Mutants of a minibinder against a cupin domain-containing protein

The target is a cupin domain-containing protein from Acidimicrobiia.

Target sequence: MHPTAHDSDTLHWHASGATAPATVSERPPLTVGAVGNEIKRLRKLRGRTLEKLASQAGVSAGLLSQVERGQGNPSFNTLVQVAHALGIPVARLMAGEQISSPVVRRNERRRLNLGNNDDLVLAELLTARLDSALEAIRIVTEPGYSTENTPFVHDGEEFGIVLEGTHAVNVGGVHYVLEAGDSISYSSTIPHWYENPGDVTSVSLWVVTPPSF

Starting binder sequence: GYNDLAWQTLRALMEYYDVRYKYGPDDPVALRILEELLNKMESLIKAMKKAGEKDPKVRKAAEKAEKALNEYKKTGDISKLMELGDLLMEVLSQ

Modelled complex:
Amino acid sequence: MHPTAHDSDTLHWHASGATAPATVSERPPLTVGAVGNEIKRLRKLRGRTLEKLASQAGVSAGLLSQVERGQGNPSFNTLVQVAHALGIPVARLMAGEQISSPVVRRNERRRLNLGNNDDLVLAELLTARLDSALEAIRIVTEPGYSTENTPFVHDGEEFGIVLEGTHAVNVGGVHYVLEAGDSISYSSTIPHWYENPGDVTSVSLWVVTPPSF
Amino acid sequence: GYNDLAWQTLRALMEYYDVRYKYGPDDPVALRILEELLNKMESLIKAMKKAGEKDPKVRKAAEKAEKALNEYKKTGDISKLMELGDLLMEVLSQ
């Protein structure tokens, strides 16, 4: 039973605090000053000296200093190297309303390698941001799939919800059988493994923070 | 104008390098973005050639971009996409 999704002009389009973005045709020119300011801001947030970042990016400290002051004419490669040394997408340096999409379309999902090419499992990345604090993963398992022999342990916390079928999770030796609609959360620092104990395909969604791949 | 398309093309190029960096050049999303990027570059070059009929700087940039794109298509030399990145940044800094 879905509410009728008609174009209600009051609630569907109104977002508190939202402003309409400028059109792409009205963007100001790209300037070295704007890029340099963002590099400096991010470098300081990461607690790095100019010399350390330059070394990590494989560029001279003099070049990076010029760029941060809005001087010089950095190459595209220089900006890519600096961004990746900062651990961010290069698009982050070019600040704008259309630099990245928050949407991952079904045909854009990245399949994750879980350490094997097991035909009984599919793991797909649902989150777009490379620098996000969290990851969402869609996991599809066939009957009999199990990671009991290779338990996971990593920093962070996980939340999962079963969308279809049955999914069992063992956390610290306690075995939980989840049906569609059931959810679970736990510290990832506790050894955990999972399986499909049922007789049909299981589909579940998992949110992990920080991202662990 | 070609300004909007140039911004869209630069964004696609940046996204390609980010996905390529994190997941590798053979990732399905990277390959899709590359295809879209190449299509945008062709459209952009066409628009820049039109504008370049009245602006020598734009004409020269369009010719350089076309040469780099053609060399990329012929050889697969990824450094030609870096050259296109440089040209896009120059165009958009005007």

Every structure and every effect on binding described here is a computational prediction, not a measurement.

The first mutant, Asp4Glu + Tyr21His, is predicted to stabilize the complex relative to the starting design. On binder helix 1, Asp4 has no steady partner, whereas the longer Glu4 reaches a salt bridge with target Arg27. His21 keeps the tyrosine's packing against target His84 and adds target Phe213 as the binder shifts. Either mutation could be responsible, and both are carried forward.

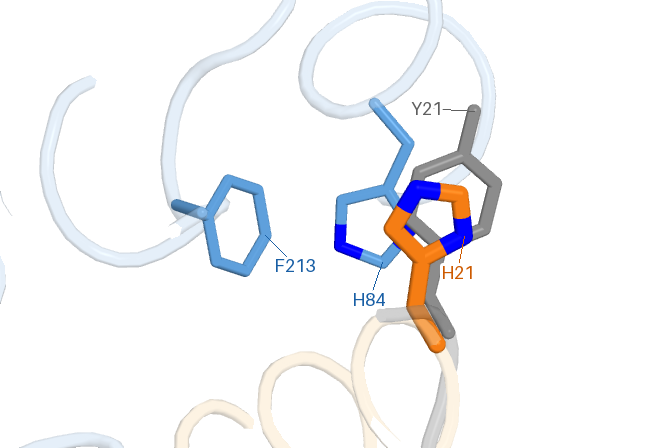
Tyr21His beside target His84 and Phe213, with the old binder overlaid on the new pose; in close-ups, old side chains are gray, new ones orange and target residues blue. The close-ups each come from a single predicted structure, whose polar contacts are dashed; some don't hold up in repeat predictions, and the text doesn't count them.

With Trp7Asn + Glu36Thr, predicted binding is about the same as for the best design so far. The small Asn7 retains target Met94 but gives up the indole's contacts with target Arg27 and Gln98, while Thr36 on helix 2 only grazes target Ile99. The binder repositions, and new contacts, including a salt bridge from its Arg11 to target Asp131, may offset the loss. Neither mutation is kept.

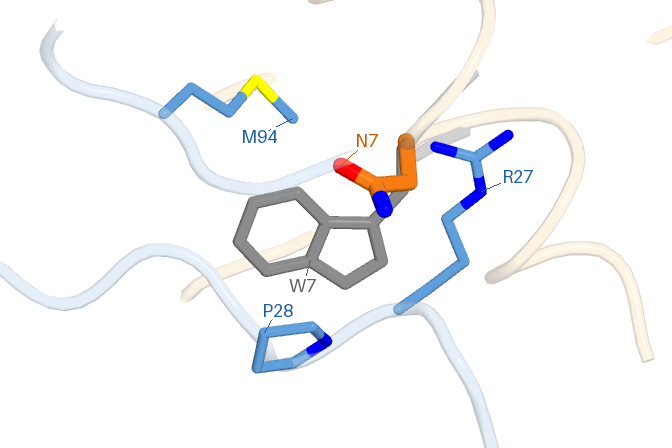
Trp7Asn with target Arg27, Pro28 and Met94, the old binder overlaid on the new pose.

Lys40His + Ser93Met leaves predicted binding essentially unchanged and is set aside. Binder position 40 has no lasting target contact with either side chain. On helix 4, Met93 lies against target Leu30, Thr31 and Val32, a stretch that serine scarcely reaches. In the altered pose, however, binder Met89 and Leu92 lose their hold on target Leu30, which suggests an even trade.

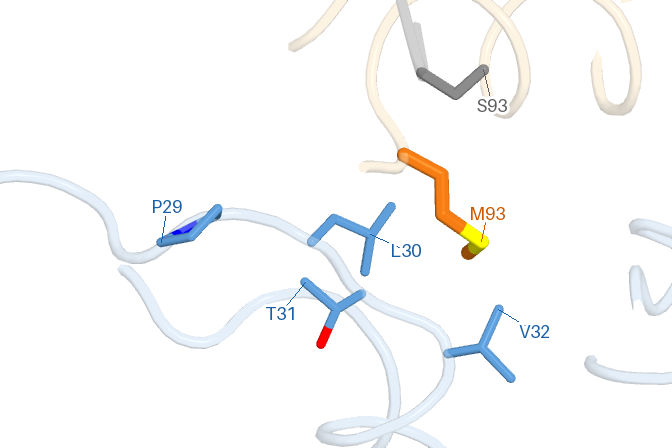
Ser93Met alongside target Pro29, Leu30, Thr31 and Val32.

Leu10Phe + Tyr17Met improves predicted binding. Both original helix 1 residues rest on target Phe76 alone. The broader Phe10 also reaches target Leu30 and Met94, and the flexible Met17 adds target Val80, although binder Trp7 loses target Leu30. Fuller coverage of this hydrophobic patch is a plausible reason for the gain, and the pair joins the best design so far.

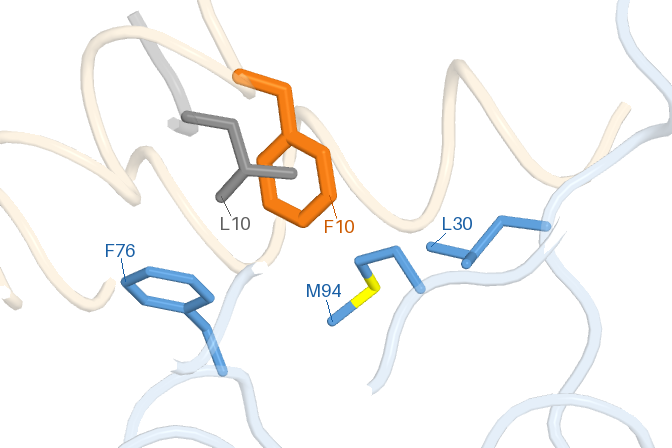
Leu10Phe among target Leu30, Phe76 and Met94.

For Glu4Asp + Lys22Arg, the predicted stability of the complex hardly changes. Arg22 on helix 1 does what lysine does, pairing with target Glu135 and leaning on target Phe213. The shorter Asp4 loses the salt bridge to target Arg27, so that bridge appears dispensable unless Arg22 is compensating. The design retains Glu4 and Lys22.

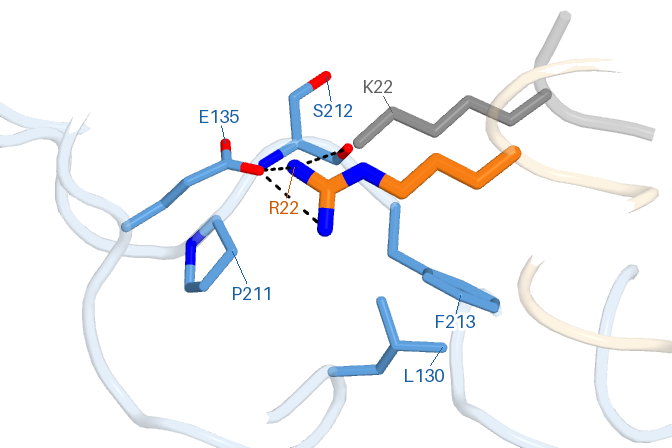
Lys22Arg with target Leu130, Glu135, Pro211, Ser212 and Phe213.

Glu15Asp + Asp86Ile is predicted to destabilize the complex severely and is rejected. On helix 4, Asp86 sits against target Ser75 and hydrogen bonds to the backbone of target Phe76. An isoleucine side chain cannot make that bond and merely brushes both residues. Asp15 also loses the glutamate's salt bridge to target Arg110, and the binder moves. The missing backbone bond is a likely cause, though this mutant does not separate the two losses.

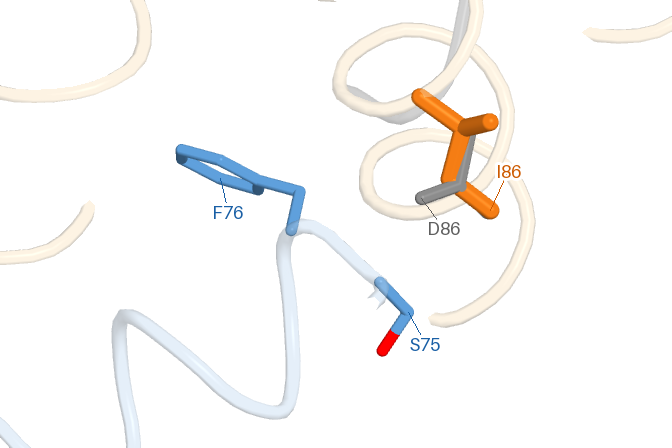
Asp86Ile next to target Ser75 and Phe76.

With Arg11Glu + Leu13Trp, predicted binding is reduced, so both helix 1 mutations are dropped. Glu11 turns a like-charge encounter with target Arg27 into a salt bridge, and Trp13 touches target Phe76 just as leucine does. These contacts do not explain the decline, although the bulky indole may fit less comfortably.

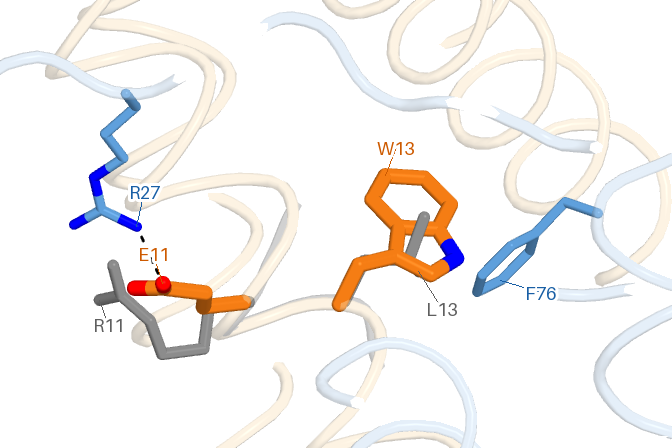
Arg11Glu + Leu13Trp with target Arg27 and Phe76, the old binder overlaid on the new pose.

Glu4Asp + Asp18Leu greatly reduces predicted binding and is discarded. Asp18 on helix 1 hydrogen bonds to target His84 and to the backbone of target Val90. Leucine offers only nonpolar contact, here with target Pro89 and Leu130. Asp4 again lacks the bridge to target Arg27, but it is tolerated alongside Lys22Arg, which points to the lost Asp18 bonds as the main cost.

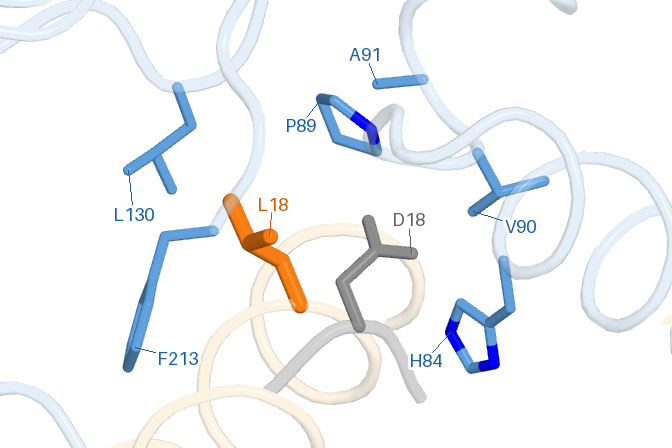
Asp18Leu amid target His84, Pro89, Val90, Ala91, Leu130 and Phe213.

The Glu4Tyr + His21Asn mutant is predicted to destabilize the complex. Tyr4 exchanges the salt bridge for packing against target Arg27, Arg110 and Arg111. Asn21, which has no ring, stays on target His84 but loses target Phe213. The pose also changes, taking binder Phe10 off target Leu30, so the cost cannot be assigned to one site. Glu4 and His21 remain.

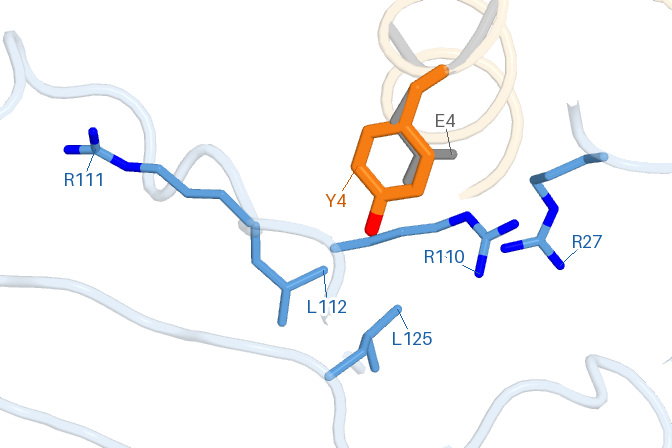
Glu4Tyr near target Arg27, Arg110 and Arg111, the old binder overlaid on the new pose.

Glu15Ala + Val29Asp has little effect on predicted binding and is not adopted. Alanine removes the helix 1 salt bridge to target Arg110, while Asp29 on helix 2 forms one with the same arginine, where valine has no steady contact. One carboxylate seems to stand in for the other, or the bridge may simply matter little.

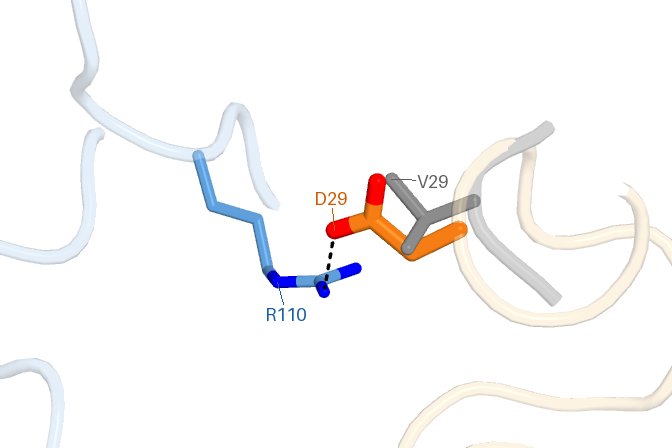
Val29Asp and target Arg110, the old binder overlaid on the new pose.

Glu15Arg + Met82Asn leaves predicted binding roughly level. With its charge reversed, binder position 15 leaves target Arg110 for a salt bridge with target Asp155 and contact with target Pro210. On helix 4, the polar Asn82 keeps target Asn77 but loses methionine's packing against target Phe76. Gains and losses may balance in the shifted pose, and the best design so far stands.

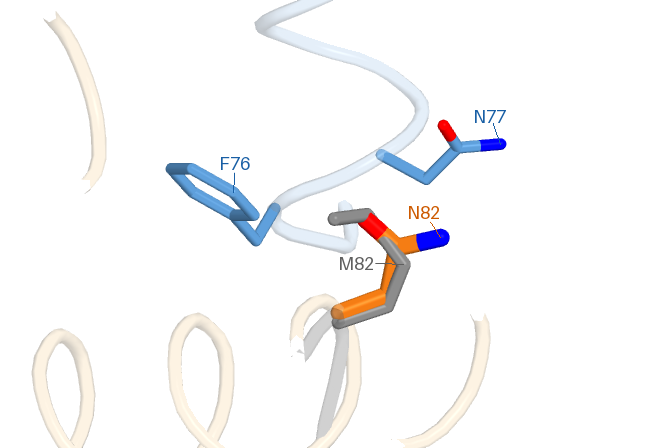
Met82Asn with target Phe76 and Asn77, the old binder overlaid on the new pose.

With Trp7Glu + Val19Asp, the complex is predicted to be about as stable as before. Glu7 only skims target Arg27 despite its complementary charge, whereas tryptophan lies against it. Asp19 gives a previously unengaged helix 1 position a salt bridge to target Arg110, but the binder moves and its Met89 and Leu92 come off target Leu30. Trp7 again looks replaceable when other contacts form. Neither mutation is retained.

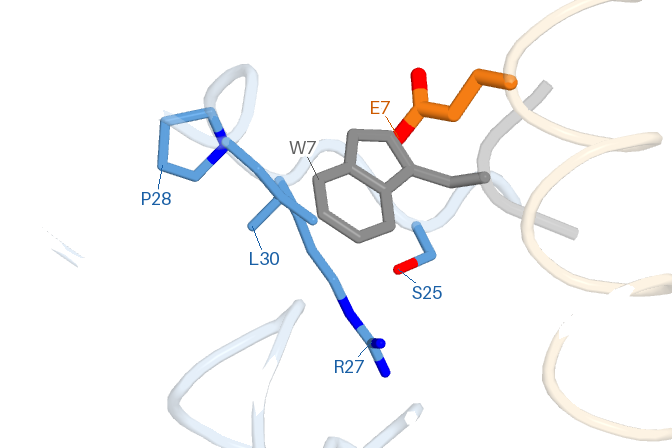
Trp7Glu near target Ser25, Arg27, Pro28 and Leu30.

Arg11Asp + Met82Leu is predicted to stabilize the complex and becomes the best design so far. Asp11 replaces a positive charge close to target Arg27 with a salt bridge. Leu82 preserves methionine's contacts with target Phe76 and Asn77, and binder Trp7 regains target Leu30. Charge matching is an attractive explanation, but Glu11 makes the same bridge in a mutant with reduced predicted binding, so the accompanying mutation or the length of the acid probably matters too.

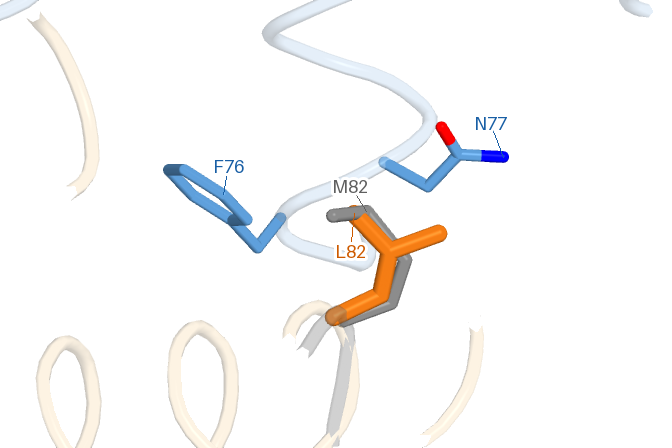
Met82Leu with target Phe76 and Asn77, the old binder overlaid on the new pose.

Met14Ile + Met17Val reduces predicted binding, and both methionines stay. Ile14 still meets target Phe76, Val90, Ala91 and Met94, but the short Val17 keeps only target Phe76 and no longer reaches target Val80. The pose shifts as well. Stiff, beta-branched residues may follow this surface less closely than methionine, and they are generally less favorable in a helix.

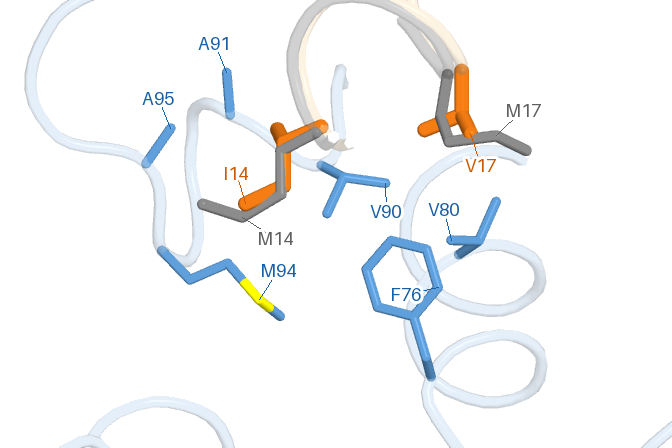
Met14Ile + Met17Val with target Phe76, Val80, Val90, Ala91 and Met94, the old binder overlaid on the new pose.

For Arg32Lys + Met89Ile, predicted binding is practically unchanged. Neither side chain at position 32 on helix 2 engages the target steadily. On helix 4, Ile89 holds on to target Leu30 and Phe76 in a shifted pose but loses target Ser75 and Leu79, suggesting that methionine's extra reach is not essential here. The mutant is not carried forward.

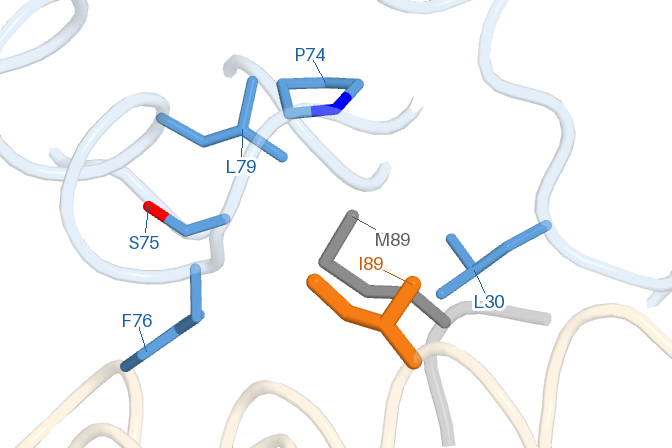
Met89Ile among target Leu30, Pro74, Ser75, Phe76 and Leu79.

Asp18Ser + Gln94Leu is predicted to destabilize the complex and is left behind. Ser18 preserves the hydrogen bond to the backbone of target Val90, but loses the bond to target His84 and the contact with target Pro89 as the binder shifts. At the binder's C terminus, Leu94 gives up only a glancing contact with target Pro29. The likelier cause is that serine does just part of aspartate's job.

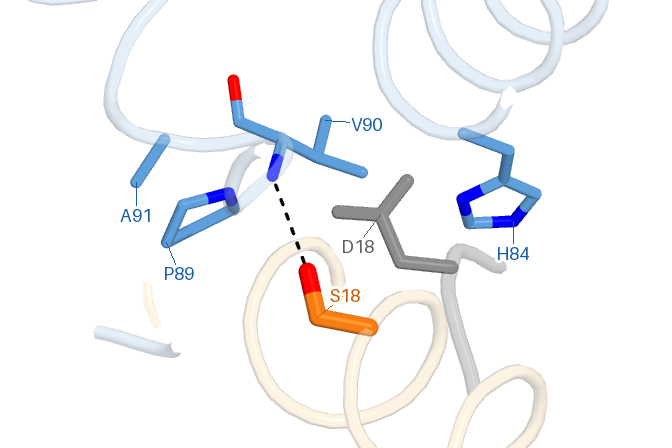
Asp18Ser with target His84, Pro89, Val90 and Ala91.

Gly85Met + Asp86Tyr sharply reduces predicted binding and is rejected. The mutant cannot be placed reliably on the target, so its contacts are unknown. In the best design so far, Gly85 on helix 4 lightly touches target Phe76, and Asp86 bonds to that residue's backbone. Two large side chains could crowd this close approach while also removing the carboxylate.

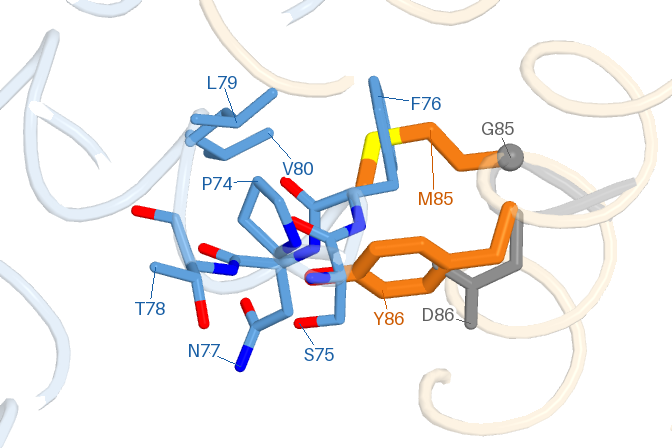
Gly85Met + Asp86Tyr overlaid on the earlier design's pose, with target residues Pro74 through Val80.

The best design overall carries Asp4Glu + Leu10Phe + Arg11Asp + Tyr17Met + Tyr21His + Met82Leu. Its predicted binding is greatly improved over the start, and its interface is modelled with confidence.

Final binder sequence: GYNELAWQTFDALMEYMDVRHKYGPDDPVALRILEELLNKMESLIKAMKKAGEKDPKVRKAAEKAEKALNEYKKTGDISKLLELGDLLMEVLSQ

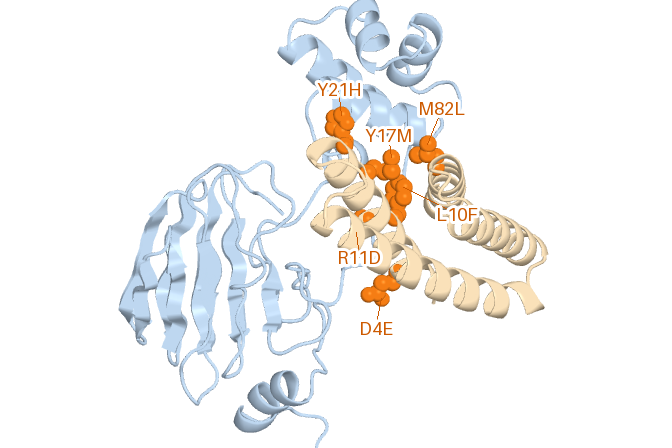
The final complex, with the target pale blue, the binder pale orange and side chains that differ from the start as orange spheres.

The predictions favor a binder that surrounds target Phe76 with hydrophobic side chains: Phe10, Leu13, Met14 and Met17 from helix 1, and Leu82 and Met89 from helix 4. The phenylalanine and the flexible methionines extend this cover to target Leu30, Leu79, Val80, Val90, Ala91 and Met94. Beside that patch, aspartate is preferred at binder positions 18 and 86, the first bonding to target His84 and the Val90 backbone, the second to the target Phe76 backbone. Every mutant that replaces either aspartate has reduced predicted binding, although each also carries a second mutation.

At the edges, the favored design places Asp11 and Trp7 against target Arg27, His21 against target His84, and the Leu92 backbone in a hydrogen bond with the backbone of target Leu30. Binder positions 7, 15 and 89 tolerate some change, and mutants with new salt bridges to target Arg110 show no net predicted gain. The predictions argue against nonpolar residues at binder positions 18 and 86, serine at 18, paired bulky residues at 85 and 86, paired beta-branched residues at 14 and 17 and, more tentatively, tryptophan at 13.